Designing a helical minibinder against a Hydrogenophaga tautomerase family protein

This site asks a small helical binder to satisfy a surface made almost entirely of loops, where exposed backbone, hydrophobic side chains and charges of both signs lie together. The target is a tautomerase family protein from Hydrogenophaga sp. BPS33, and the binder has 63 residues. All structures and outcomes here are computed, and none has been tested by experiment.

Target sequence: MPFARISLLRGKSPEYVRMLADRVHQALVEAFEVPLDDRFQAIHQHERDELVFDQHYLGGPRSDNYVLVCITAGRMRSTKVKQSFYRHLTNLLSESPGVPPEDVMVVINTTQADEWSFGSGKSIVAEE

Starting binder: HLSNEEKKIFAIIFEIVNDSVLEMIKKAKKRIKKEPTDEDKALLKFLKAINKFLVDLFMEING

Here is the predicted structure of the unmutated complex.
């Protein structure tokens, strides 16, 4: 089920945004143990004052091509899987749509089963 | 371990079976609230264990 929030500056073409979102899903499937058909994404295109980032913090330089990828996962992946995912995602994005690797920032949040409702106010976990 | 087709089939089966288990839990809780019996308490404990197993498996495959 993993859910991805993809945040970038407004100004890219719809095609660029589609390619970005497709590569994020591909990386999740190929390197983050996500089922092929499990795709939940929110794409946030921000004005400059709505996406604030440091140009040099532990890397960079970051540019107007900065993209923040926040993954909400249903279980903990190993450190090895997470590190593979970071490398694979940046490789895919550098090829299409051409995001510089230094502009790709990733944050992973891990959740438990009782933190998800897929609709209708239902939980997959029995009520207490 | 599972193919994409097998994961799709699993998700369908999980939804059907887990929803049925959740409904059985609700009914057992209602009976216990009206008239507690050792049989209904044992059933509830078993159904909760089944729900936990199913959910843990679902989260491993799809989480």
């Amino acid at each position: 089920m993993p859910f991805a929030r993809i945040s970038l500056l407004r100004g890219k073409s719809p095609e660029y945004v589609r390619m970005l979102a497709d590569r994020v899903h591909q990386a999740l499937v190929e390197a983050f143990e996500v089922p092929l058909d499990d795709r939940f994404q929110a794409i946030h295109q921000h004005e400059r004052d709505e996406l604030v980032f440091d140009q040099h913090y532990l890397g960079g330089p970051r540019s107007d091509n900065y993209v923040l990828v926040c993954i909400t996962a249903g279980r903990m992946r190993s450190t090895k899987v997470k590190q593979s995912f970071y490398r694979h995602l940046t490789n895919l994005l550098s090829e299409s749509p051409g995001v510089p690797p230094e502009d790709v920032m990733v944050v992973i949040n891990t959740t438990q089963a009782d933190e998800w409702s897929f609709g209708s106010g239902k939980s997959i976990v029995a009520e207490e | 371990h599972l193919s994409n087709e097998e994961k799709k089939i699993f998700a369908i089966i999980f939804e059907i079976v887990n929803d049925s288990v959740l409904e059985m839990i609700k009914k057992a809780k209602k009976r216990i609230k009206k008239e507690p019996t050792d049989e209904d308490k044992a059933l509830l404990k078993f159904l909760k264990a089944i729900n936990k197993f199913l959910v843990d498996l679902f989260m491993e495959i799809n989480g």

In the starting model, both binder helices grip the target's tail around Ile124 and Ala126. Helix 1 also reaches the target's Pro35 to Asp37, while the binder's C-terminal end meets the target's Met1, Arg75 and Arg77. Substitutions are always in the binder, and each variant is compared with the reference, the best design so far.

The first variant has tyrosine in place of Asn4, phenylalanine for Asn51, leucine for Val55 and isoleucine for Glu60. Computed binding goes down sharply, and the model cannot place the binder reliably. Asn51 normally hydrogen-bonds to the backbone of the target's Ile124 and Ala126, which a phenylalanine side chain cannot do, though any of the four changes could contribute.

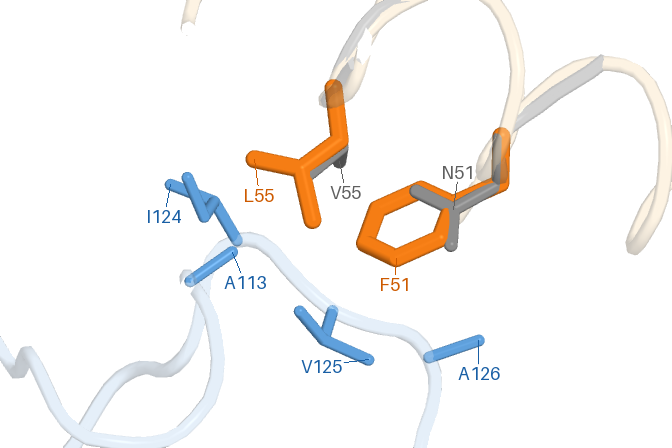
Phe51 and Leu55, laid onto the earlier pose beside the target's Ile124 to Ala126, with old side chains gray, new ones orange and target residues blue. Throughout, dashed lines are the polar contacts of just the one model drawn; the text follows the consensus of the predictions, so the two can differ.

Phenylalanine in place of Leu22, on helix 1, leaves computed binding about level. The ring keeps leucine's contacts with the target's Ile124 and Ala126 and adds Val125. Packing also grows at the binder's Asn51 and Val55, but its Lys29 loses hydrogen bonds to the backbone of the target's Glu127 and Glu128, perhaps cancelling the gain. Leucine stays.

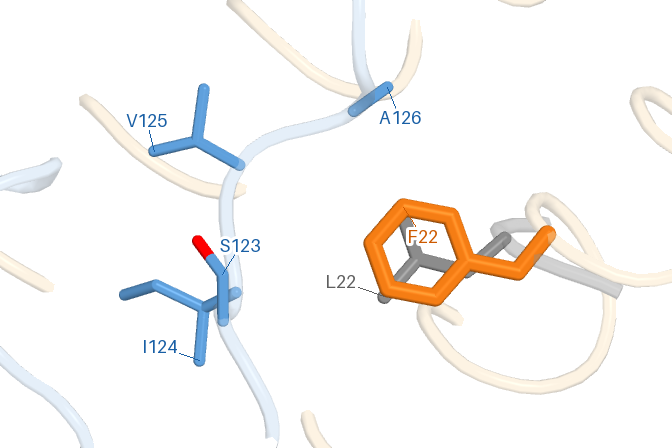
Phenylalanine at position 22, near the target's Ile124, Val125 and Ala126.

A variant with isoleucine in place of Phe14, tryptophan for both Phe58 and Ile61, and phenylalanine for Gly63 is far inferior by the score. Its pose is uncertain. Both original phenylalanines rest against the target's Ile124, so reshaping them while enlarging the binder's end may spoil the fit.

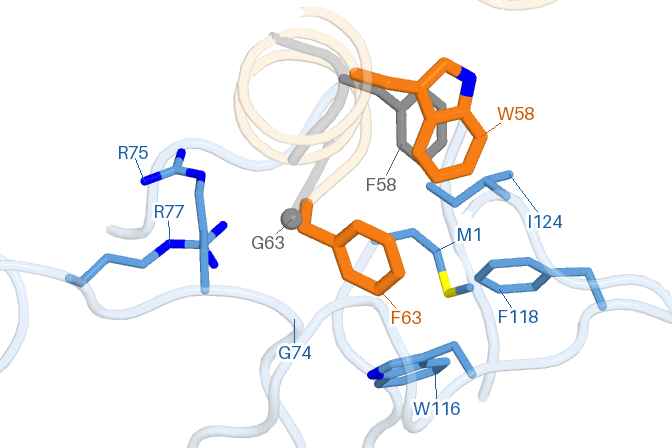
Trp58 and Phe63, with the target's Met1, Arg75, Arg77 and Ile124.

Alanine in place of Leu22, with phenylalanine for Ile25, glutamine for Lys29 and aspartate for Glu60, is predicted to diminish binding. No dependable pose emerges. The first three positions hold the target's tail in the reference, and alanine offers much less hydrophobic surface than leucine.

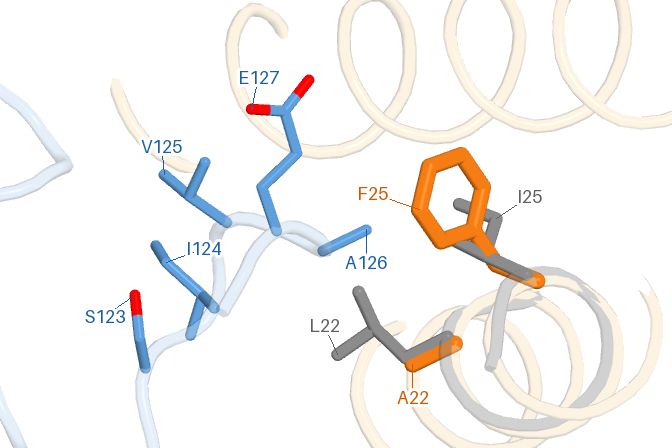
Ala22 and Phe25, beside the target's Ile124 to Glu127.

With lysine in place of Glu60, computed binding is essentially unchanged. Side-chain packing against the target's Arg75 disappears, but the hydrogen bond from the binder's backbone survives. That bond needs no particular charge, which may explain the tolerance. The reference keeps glutamate.

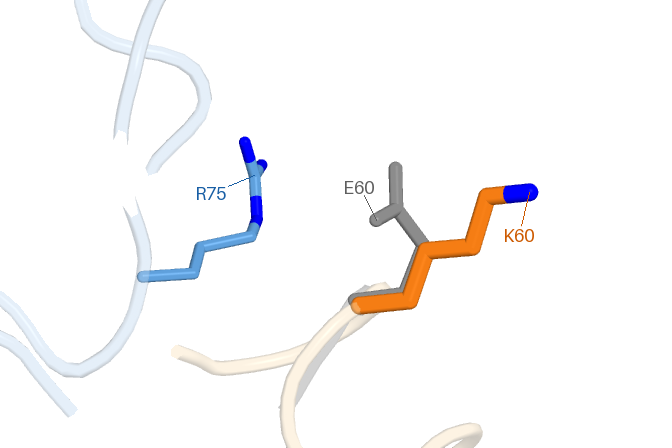
Lysine at position 60, next to the target's Arg75.

Putting methionine in place of Leu22, alanine for Lys29, glutamine for Ile61 and lysine for Gly63 sends computed binding down steeply. The binder's placement is unresolved. Alanine cannot make Lys29's hydrogen bonds to the target's tail, and Lys63 might bring positive charge near the target's Arg77.

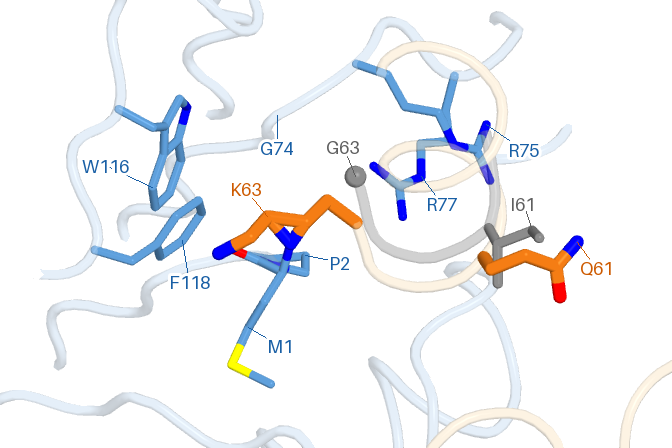
Gln61 and Lys63, with the target's Met1, Arg75 and Arg77.

Methionine in place of Leu22, now with leucine for Asn51, serine for Val55 and arginine for Glu60, is predicted to diminish binding greatly. Again the pose is unreliable. The set removes Asn51's hydrogen-bonding amide and puts a polar group where valine met the target's Ile124, either of which could hurt.

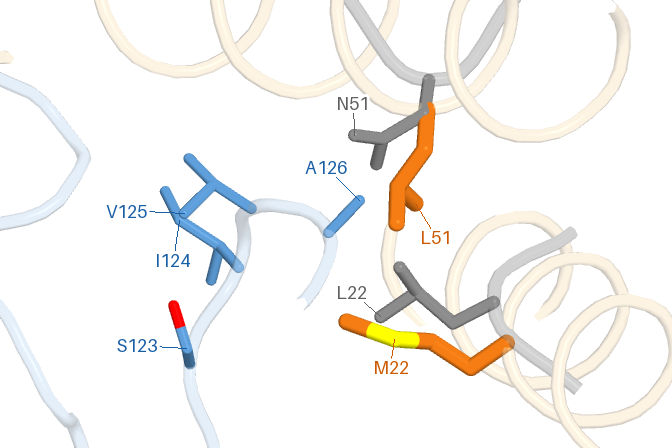
Met22 and Leu51, near the target's Ser123 to Ala126.

The next variant carries arginine in place of Asn4, methionine for Phe14, alanine for Val55 and phenylalanine for Met59. It is inferior by the score and has no trustworthy pose. Two side chains lining the target's Ile124 shrink, and a rigid ring replaces the flexible methionine that fitted against the target's Met1, Gly74 and Ala113.

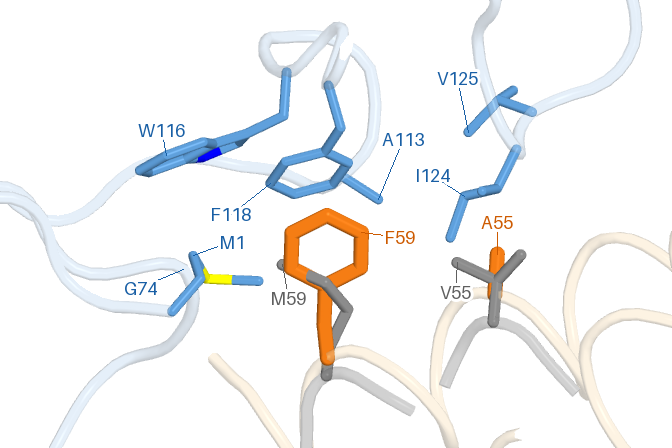
Ala55 and Phe59, with the target's Met1, Gly74, Ala113 and Ile124.

Histidine in place of Asn62, at the end of helix 2, is predicted to boost binding greatly. The backbone hydrogen bond to the target's Met1 remains, and the ring now lies against the target's Pro35 and Asp38 and hydrogen-bonds to that aspartate. Imidazole offers both a flat face and a polar edge, which seems to suit this pair. This variant becomes the reference.

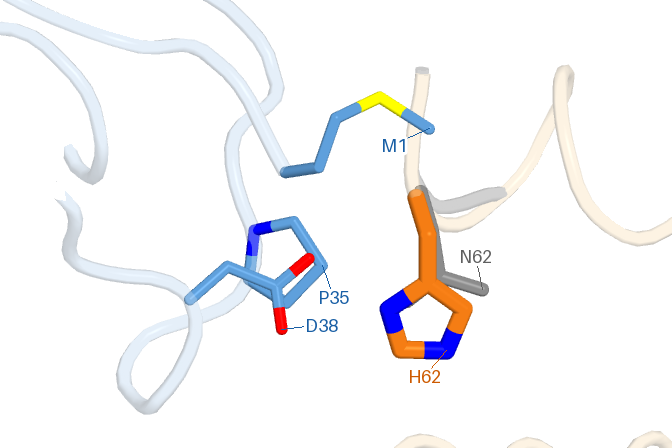
Histidine at position 62, with the target's Met1, Pro35 and Asp38.

With lysine in place of Ala11, isoleucine for Val17, glutamate for Lys27 and glutamate for the binder's Asp38, computed binding goes up. Ala11 had no lasting contact, whereas Lys11 forms a salt bridge with the target's Asp38. The other three make no persistent target contact, and the binder's Asn51 gains packing on the target's Ala126. The salt bridge is a plausible cause, though it is not tested alone. All four carry forward.

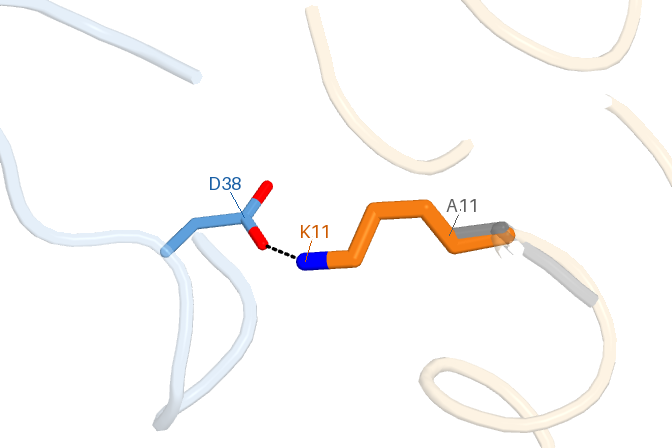
Lysine at position 11, near the target's Asp38.

Tryptophan in place of Phe14, aspartate for both Met59 and Glu60, and leucine for His62 make a design far inferior by the score. The model finds no convincing pose. Leucine cannot supply histidine's hydrogen bond to the target's Asp38, and Asp59 puts a charge where methionine provided nonpolar packing.

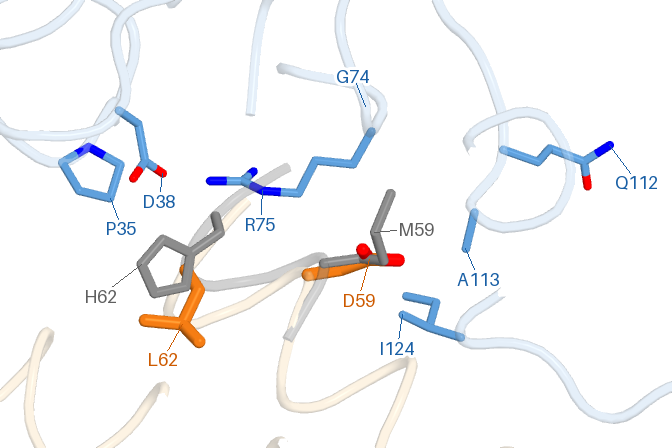
Asp59 and Leu62, with the target's Pro35, Asp38, Gly74 and Ala113.

Computed binding goes down heavily with threonine in place of Lys7, glutamate for Asp19, threonine for Val55 and proline for Glu60. Thr7 only grazes the target's Pro35, Glu19 loses the salt bridge that aspartate made with the target's Lys122, and the binder's Phe58 leaves the target's Met1. Thr55 and Pro60 keep their predecessors' contacts, although proline may strain helix 2.

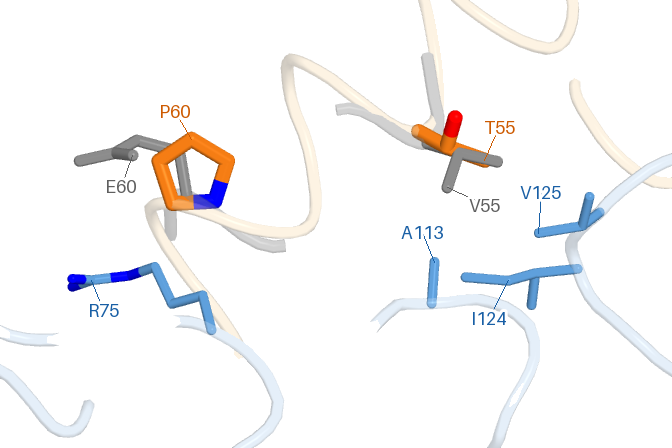
Thr55 and Pro60, with the target's Arg75 and Ile124.

Leucine in place of Ile50 is neither superior nor inferior by the score. Neither residue on helix 2 touches the target consistently, and isoleucine is retained.

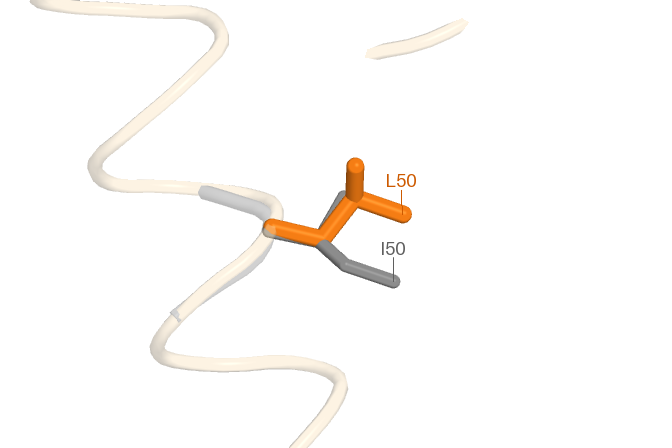
Leucine at position 50, with no target residue close enough to draw.

Glutamate in place of Lys8, leucine for Phe14, glutamine for Leu22 and tryptophan for His62 are together predicted to diminish binding. Glu8 trades a salt bridge for like charge near the target's Asp37 and Asp38. Leu14 and Gln22 both lose the target's Ile124, though Gln22 hydrogen-bonds to the backbone of its Ser123. Trp62 keeps the target's Met1 and Pro35 but loses Asp38, and the binder's Lys7 slips off Pro35. New packing against the target's Val125 and Phe118 apparently does not compensate.

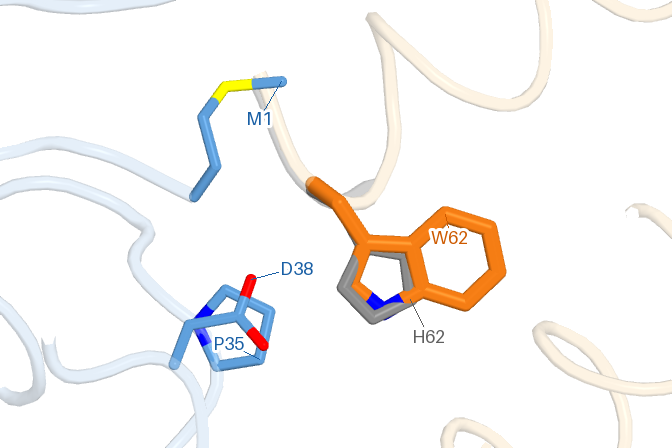
Tryptophan at position 62, with the target's Met1, Pro35 and Asp38.

A variant with glutamine in place of Asn4, glutamate for Ile9, lysine for Glu15 and glutamate for Ala49 is superior by the score. Gln4 keeps its packing on the target's Leu36 and adds a hydrogen bond to that residue's backbone, while the binder's Lys8 loses packing on the target's Asp37. The other three make no steady target contact, but their share of the gain is unknown. All four enter the reference.

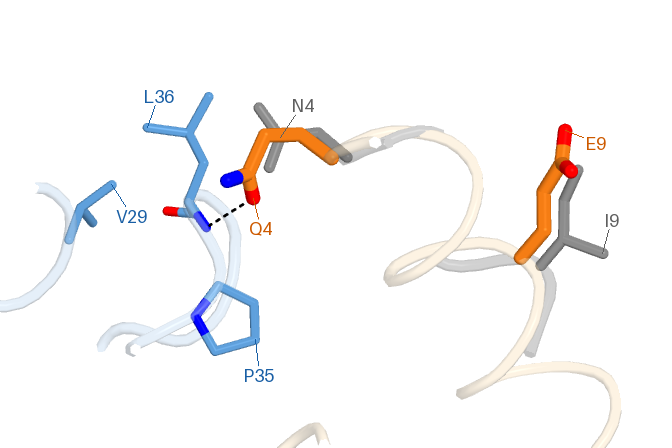
Gln4 and Glu9, with the target's Val29, Pro35 and Leu36.

Aspartate in place of Gln4 leaves computed binding much the same. It still touches the target's Leu36 but lacks the hydrogen bond, suggesting that this bond contributes little. Glutamine stays.

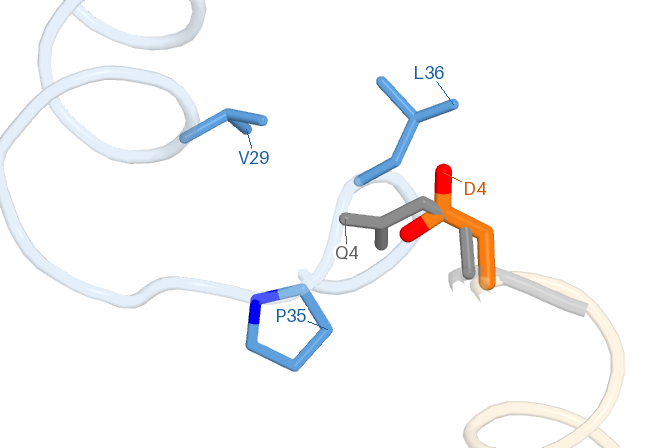
Aspartate at position 4, near the target's Pro35 and Leu36.

The best design overall combines His62 with the two sets that introduced Lys11 and Gln4. It is far superior to the start by the score, and its interface is confidently modelled.

Final binder: HLSQEEKKEFKIIFKIINDSVLEMIKEAKKRIKKEPTEEDKALLKFLKEINKFLVDLFMEIHG

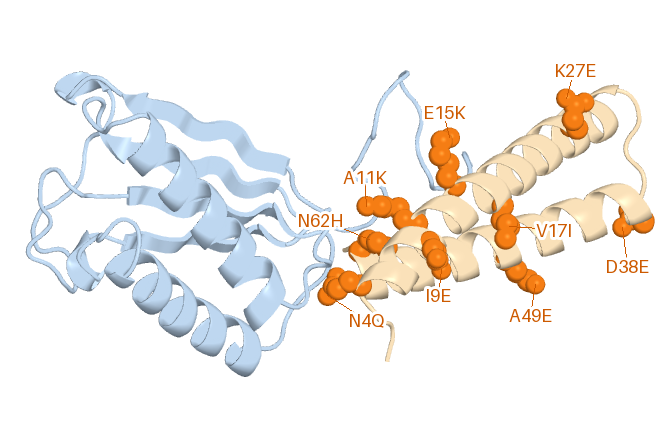
The final complex, with the target pale blue, the binder pale orange and the changed side chains as orange spheres.

The predictions favor a binder that surrounds the target's Ile124 with hydrophobic side chains at 14, 22, 55 and 58, and hydrogen-bonds to the tail's backbone through asparagines at 18 and 51. Methionine at 59 fits against the target's Met1, Gly74 and Ala113. At the target's Pro35 to Asp38, they favor histidine at 62, the only gain traced to a single substitution, along with lysines at 7, 8 and 11. Positions 4, 22, 50 and 60 each tolerate a tested alternative. On the weaker evidence of combined substitutions, the predictions argue against acidic residues facing the target's aspartates, smaller or polar residues around its Ile124, removing the amide at 51, and proline or added bulk near the binder's C-terminal end.